# Side-chain swaps in a nanobody against YhbY

The target was the ribosome assembly RNA-binding protein YhbY from the FCB group: MKLIAKQRQFLKGLGHSLKPVIQVGKDGLSESVLSSISKALDDHELIKINVLETADLDRKIAPQLLASAVNAEVVQTLGRKILLFRRNKKKPKIQLPDTPELKDTREK

The starting nanobody, numbered sequentially along its chain, was: QVQLQESGGGLVQAGGSLRLSCAASGNTSGLVFMGWYRQAPGKEREFVAGIVYDLLLYADSVKGRFTISRDNAKNTVYLQMNSLKPEDTAVYYCAAMLLSNLRTYWGQGTQVTVSS

The predicted pose of the binder on its target:
């Protein structure tokens, strides 16, 4: 799901106070690290990841590499912290502003 | 292991064009990044352009002038460099990364020299 600018700004605001839930270190993006990230995205939709200096990942590509590996969107990059978003279509957690398709949610 | 073979460097006048190629061989299953870095004398190696999965990324200094592309059948990436400037003069290195170990593999480098 591609985020529009208003949704991106909304998620940045929500993410401001989040603590990193996963540290990416020397072992990089191993299968166990990616599985942990994917599970955290399922549970929370919006998570913060800290990429440690020891990860030996280029800061120009690391945000997109992480996001692509778990089918997420990069919401924000601030230093070594990366804010990722992935919609849980079965059990949505975060209500985004101006959502054009609300097929699985019934109001009223 | 992944081996990278660069080609296409050379001497060109400012405003001219060059096309770099980088072919990956060996165990290329699981390549998640292929791209180009450059290093001018006395400077740090810097990112130029790359493909992360299917997404194209460019350094600001080359955006609009350089185009990266890929031939999946040959595990080869190309860097089309147009409107070259003397400040593009550098050794250009191909780089690749595997998901399994996130190890960066480097080519030997190819010299690009842009004369004024």
């Amino acid at each position: 799901m591609k985020l529009i600018a208003k949704q991106r700004q909304f998620l940045k605001g929500l993410g401001h106070s989040l603590k990193p839930v996963i540290q990416v270190g020397k072992d990089g993006l191993s299968e166990s690290v990616l599985s942990s990230i994917s599970k955290a995205l399922d549970d929370h939709e919006l998570i913060k990841i800290n990429v440690l200096e020891t990860a030996d990942l280029d800061r120009k590509i690391a945000p997109q590499l992480l996001a692509s590996a778990v089918n997420a969107e990069v919401v924000q990059t601030l230093g070594r912290k990366i804010l990722l978003f992935r919609r849980n279509k079965k059990k949505p957690k975060i209500q985004l502003p101006d959502t054009p398709e609300l097929k699985d949610t019934r109001e009223k | 292991q992944v081996q990278l073979q660069e080609s296409g460097g050379g001497l060109v006048q400012a405003g001219g064009s060059l096309r770099l190629s980088c072919a990956a061989s060996g165990n290329t299953s699981g390549l998640v990044f292929m791209g180009w870095y450059r290093q001018a004398p006395g400077k740090e190696r810097e990112f130029v352009a790359g493909i992360v999965y299917d997404l194209l990324l460019y350094a600001d200094s080359v955006k609009g002038r350089f185009t990266i592309s890929r031939d999946n059948a040959k595990n080869t990436v190309y860097l089309q460099m147009n409107s070259l400037k003397p400040e593009d003069t550098a050794v250009y290195y191909c780089a690749a990364m595997l998901l399994s170990n996130l190890r960066t593999y480097w080519g030997q480098g190819t010299q690009v020299t842009v004369s004024s």

All structures and effects on binding described here were computed rather than measured.

## Leucine in place of Phe33

The first variant put leucine in place of the binder's Phe33, a CDR1 residue that rested against target Ile61. The swap made the binder inferior to the starting design in predicted binding. No reliable structure emerged, but leucine may have covered Ile61 less well than the flat ring.

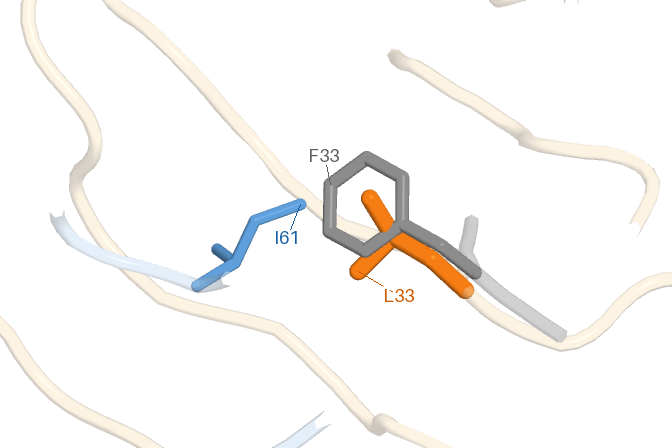
Leucine in place of Phe33 beside target Ile61, with the old side chain gray, the new one orange and the target blue. Here and below, any dashes link polar atoms that lie close in one sampled model; some don't hold up in repeat predictions, and the text doesn't count them.

## Serine in place of Phe33

Serine in place of Phe33 altered the same contact with target Ile61. The modelled interaction was weaker than that of the starting design, which remained the current lead. The binder's placement was uncertain; a small polar group probably could not replace a broad hydrophobic surface.

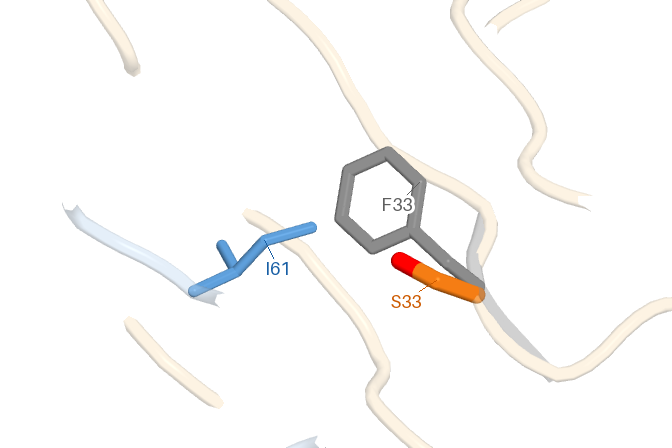
Serine in place of Phe33, beside target Ile61.

## Tyrosine in place of Ser100

In CDR3, tyrosine went in place of Ser100, which had no consistent contact with the target. The predicted effect on binding was favorable, and this variant became the current lead. The ring lay against target Glu31 and Leu34, apparently reaching a helical surface that serine could not.

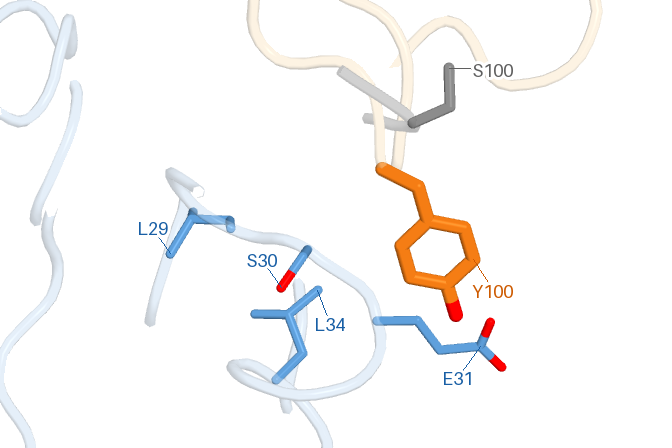
Tyrosine in place of Ser100, with target Leu29, Ser30, Glu31 and Leu34.

## Isoleucine in place of Val32

Isoleucine was tried in place of Val32, a CDR1 residue touching target Leu65. The swap greatly weakened predicted binding and was dropped. The complex could not be modelled with confidence, but the site may have lacked room for even one more carbon.

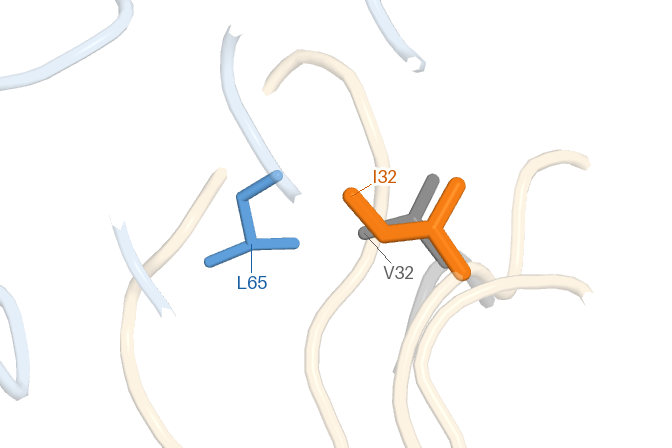
Isoleucine in place of Val32, beside target Leu65.

## Serine in place of Tyr53, tyrosine in place of Leu102

This variant combined serine in place of Tyr53 in CDR2 with tyrosine in place of Leu102 in CDR3. Tyr53 had touched target Ser68 and Ala69, and Leu102 target Leu29 and Leu57. Carrying both swaps, the binder was expected to bind far worse than the current lead. No dependable structure resulted, and either a lost ring at 53 or added bulk at 102 could have been responsible.

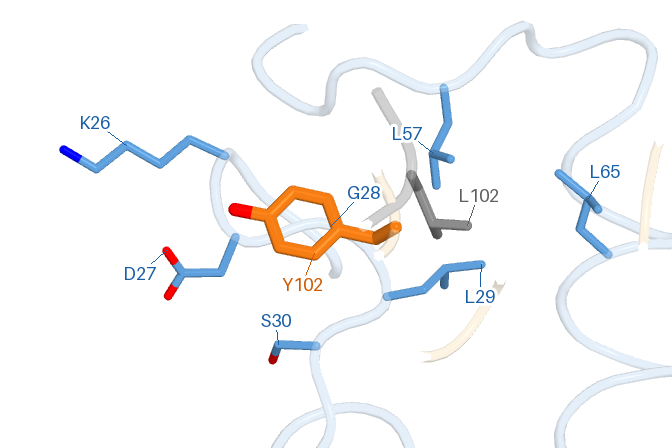
Tyrosine in place of Leu102, with target residues including Asp27, Leu29 and Leu57.

## Isoleucine in place of Val52

Next came isoleucine in place of Val52, which sat in CDR2 against target Gln64 and Leu65. The result was predicted to be a looser binder than the current lead. Its contacts were uncertain, though the longer branch may have crowded the target helix.

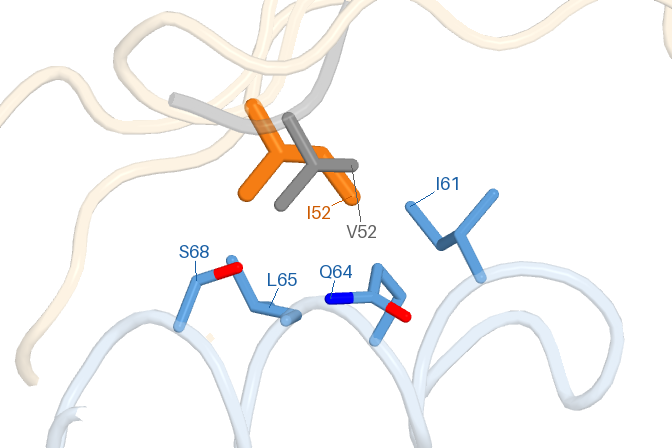
Isoleucine in place of Val52, with target Ile61, Gln64, Leu65 and Ser68.

## Serine in place of Asn101

Serine went in place of Asn101, a CDR3 residue without a steady partner on the target. In predicted binding, the variant was superior to the current lead and replaced it. Ser101 only grazed target Leu29, and binder Met97 lost contact with target Ile61, so the contacts did not explain the gain.

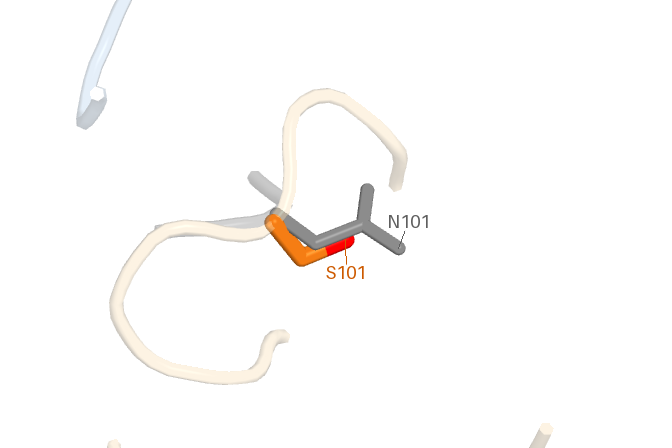
Serine in place of Asn101, with no target residue near enough to draw.

## Tyrosine in place of Met97

Tyrosine was tried in place of Met97, a CDR3 residue lying against target Leu29, Leu57 and Leu65. The modelled interaction roughly matched that of the current lead, so methionine stayed. Tyr97 kept the first two contacts and hydrogen-bonded to the Leu29 backbone, while binder Leu99 gained contact with target Leu34. Losing Leu65 may have offset these additions.

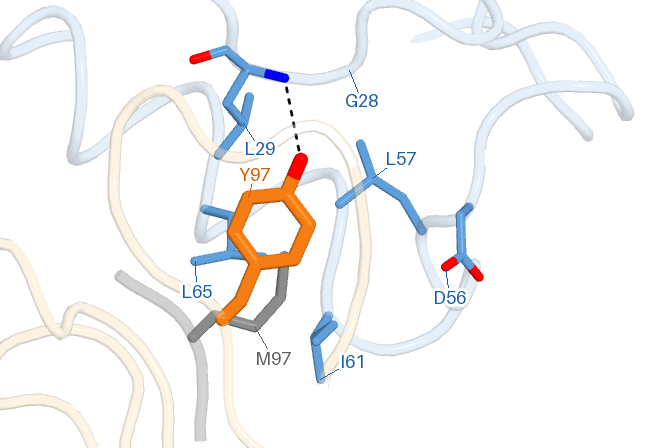
Tyrosine in place of Met97, with target residues including Leu29, Leu57 and Leu65.

## Tyrosine in place of Phe33, lysine in place of Tyr53

Tyrosine in place of Phe33, which touched target Ile61, came with lysine in place of Tyr53, which touched target Ser68 and Ala69. The computed effect on binding was unfavorable, and neither swap was kept. Tyr33 still met Ile61, whereas Lys53 merely brushed target Ser68 and Asn71. Poorer packing at 53 was a plausible cause, although neither swap was tested alone.

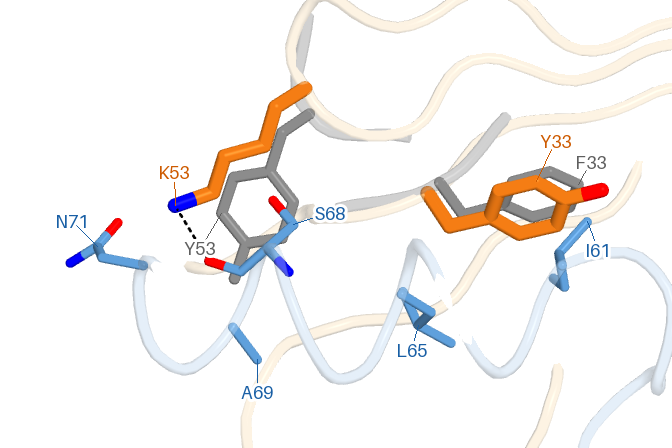
Tyrosine in place of Phe33 and lysine in place of Tyr53, with target residues including Ile61, Ser68, Ala69 and Asn71.

## Lysine in place of Phe33

Another variant put lysine in place of Phe33, the partner of target Ile61. This sharply weakened predicted binding relative to the current lead. No trustworthy arrangement was found, but burying a charge against a hydrophobic side chain would likely be costly.

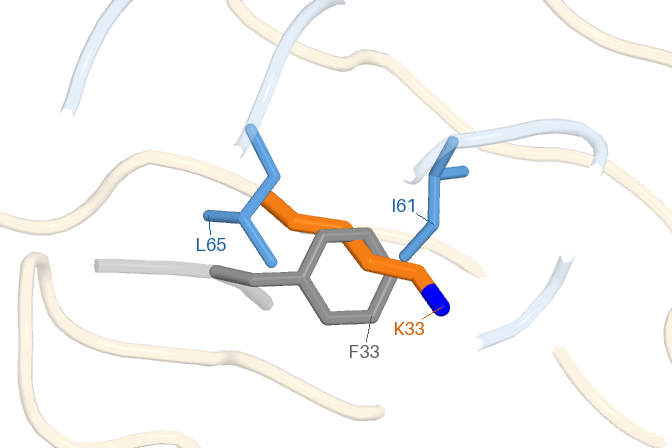
Lysine in place of Phe33, with target Ile61 and Leu65.

## Arginine in place of Tyr100

Arginine went in place of Tyr100, whose ring lay against target Glu31 and Leu34. Carrying it, the binder was predicted to bind far worse than the current lead. Arg100 formed a salt bridge with Glu31 but lost Leu34, and binder Leu102 lost contact with target Asp27. Charges must shed water to pair up, so the bridge probably could not repay the lost packing.

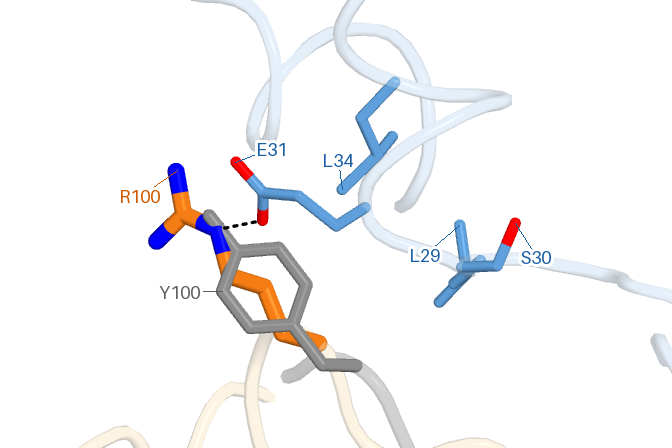
Arginine in place of Tyr100, with target Leu29, Ser30, Glu31 and Leu34.

## Threonine in place of Leu102

The next swap was threonine in place of Leu102, which by then touched target Asp27 and Ser30. The result was a tighter binder in the predictions and became the current lead. Thr102 kept only Asp27, but binder Val52 reached target Ile61, and binder Thr104 hydrogen-bonded to target Asp56. A smaller, more polar residue may have suited this polar loop and let the rest of the interface settle.

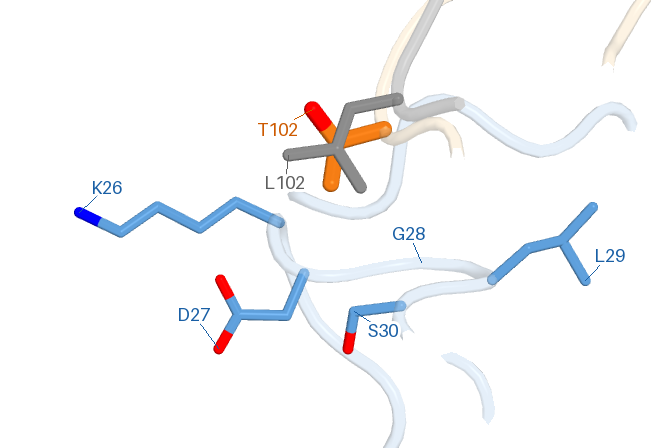
Threonine in place of Leu102, with target Lys26 through Ser30.

## Asparagine in place of binder Leu57

Asparagine was tried in place of the binder's own Leu57, a CDR2 residue touching target Ile61. In predicted binding, this made the binder inferior to the current lead. Asn57 left Ile61 and only skimmed target Lys60, suggesting that the hydrophobic contact had mattered.

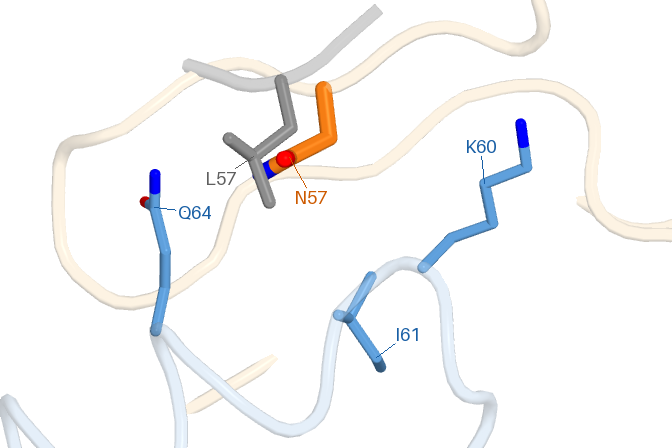
Asparagine in place of binder Leu57, with target Lys60, Ile61 and Gln64.

## Tryptophan in place of Tyr100

Tryptophan went in place of Tyr100, which touched target Glu31 and Leu34 and now shared a backbone hydrogen bond with target Leu29. The computed interaction was weaker than that of the current lead. Trp100 kept the bond and Glu31 but missed Leu34, perhaps because its larger ring system fitted differently.

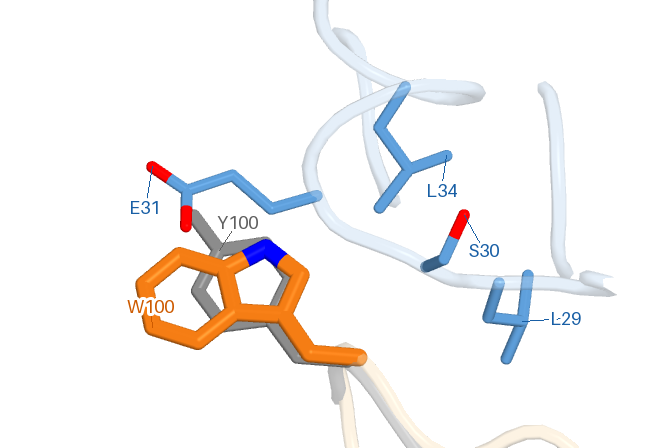
Tryptophan in place of Tyr100, with target Leu29, Ser30, Glu31 and Leu34.

## Phenylalanine in place of Tyr53, tyrosine in place of Met97

This variant paired phenylalanine in place of Tyr53 with tyrosine in place of Met97. Tyr53 had touched target Ser68 and Ala69, and Met97 target Leu29, Leu57 and Leu65. The predicted effect on binding was favorable, and both swaps entered the current lead.

Both positions kept their contacts, while Phe53 added Leu65 and Tyr97 hydrogen-bonded to the Leu29 backbone. Binder Ser101 gained a backbone bond with Leu29, and binder Thr104 shifted its bond to the backbone of target Asp56. Since Tyr97 alone had been neutral in an earlier lead, the gain may have come from Phe53, the pairing or the changed surroundings.

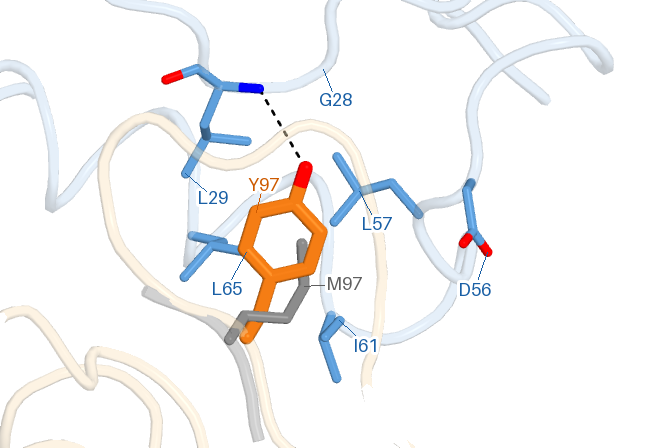
Tyrosine in place of Met97, with target residues including Leu29, Asp56, Leu57 and Leu65.

## Glycine in place of Ser101

Glycine went in place of Ser101, whose backbone bonded to that of target Leu29. The swap strengthened predicted binding and was carried forward. That bond persisted, while binder Tyr97 lost its own hydrogen bond to Leu29. The contacts offered no explanation, though glycine may have eased strain in the loop.

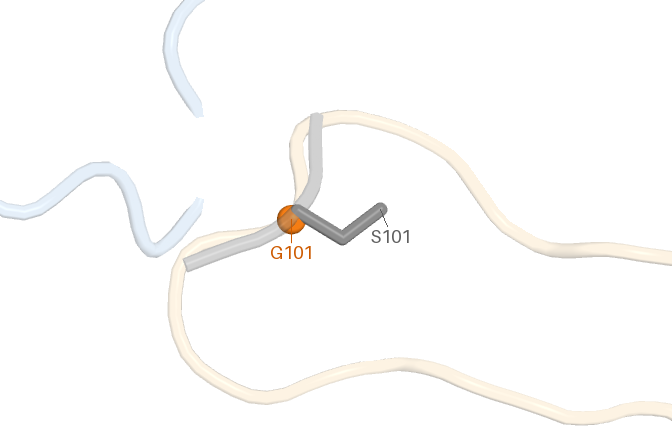
Glycine in place of Ser101, with no target residue near enough to draw.

## Isoleucine in place of Tyr100, threonine in place of Gly101

Isoleucine in place of Tyr100 came with threonine in place of Gly101. Both old residues bonded to the backbone of target Leu29, and Tyr100 also touched target Glu31 and Leu34. Carrying the pair, the binder was expected to bind worse than the current lead. Neither new residue held a lasting contact, although binder Tyr97 regained its Leu29 bond and binder Thr102 met target Ser30. Adjacent side chains branching near the backbone may have distorted the loop, but their effects could not be separated.

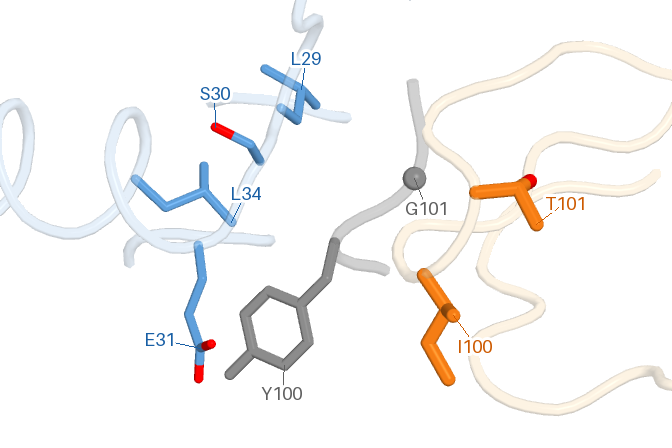
Isoleucine in place of Tyr100 and threonine in place of Gly101, with target Leu29, Ser30, Glu31 and Leu34.

## The final design

The best design overall carried Phe53, Tyr97, Tyr100, Gly101 and Thr102: QVQLQESGGGLVQAGGSLRLSCAASGNTSGLVFMGWYRQAPGKEREFVAGIVFDLLLYADSVKGRFTISRDNAKNTVYLQMNSLKPEDTAVYYCAAYLLYGTRTYWGQGTQVTVSS

It was predicted to bind far better than the starting nanobody, with a confidently modelled interface.

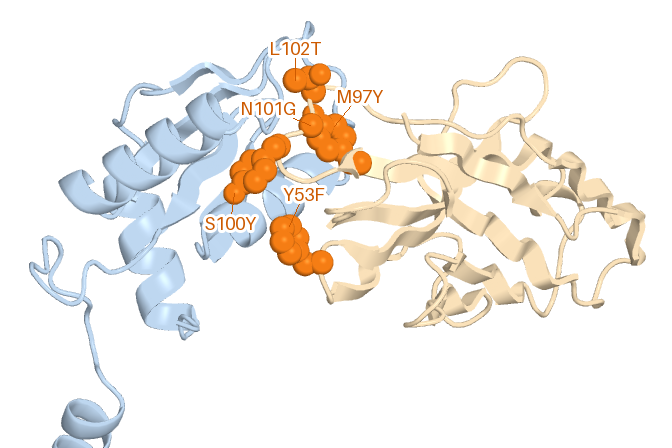
The final complex, with the target pale blue, the binder pale orange and the changed side chains as orange spheres.

## What this target wants from a binder

The predictions favored closely fitted hydrophobic side chains along the target helix spanning Ile61 to Ala69: valine at binder positions 32 and 52, phenylalanine at 33 and 53, and leucine at 57. Binder Tyr37, Phe47 and Leu55 also contacted the target but were never varied.

In CDR3, they favored tyrosine at 100 against target Glu31 and Leu34, glycine at 101 and threonine at 102, with the backbones of 100 and 101 bonded to target Leu29. Alongside Phe53, tyrosine at 97 suited the target's cluster of leucines.

They argued against isoleucine at binder positions 32 or 52, losing the ring at 33, asparagine at 57, and arginine or tryptophan at 100. Removing the ring at 53 and placing branched residues at 100 and 101 also looked unfavorable, though only in paired swaps.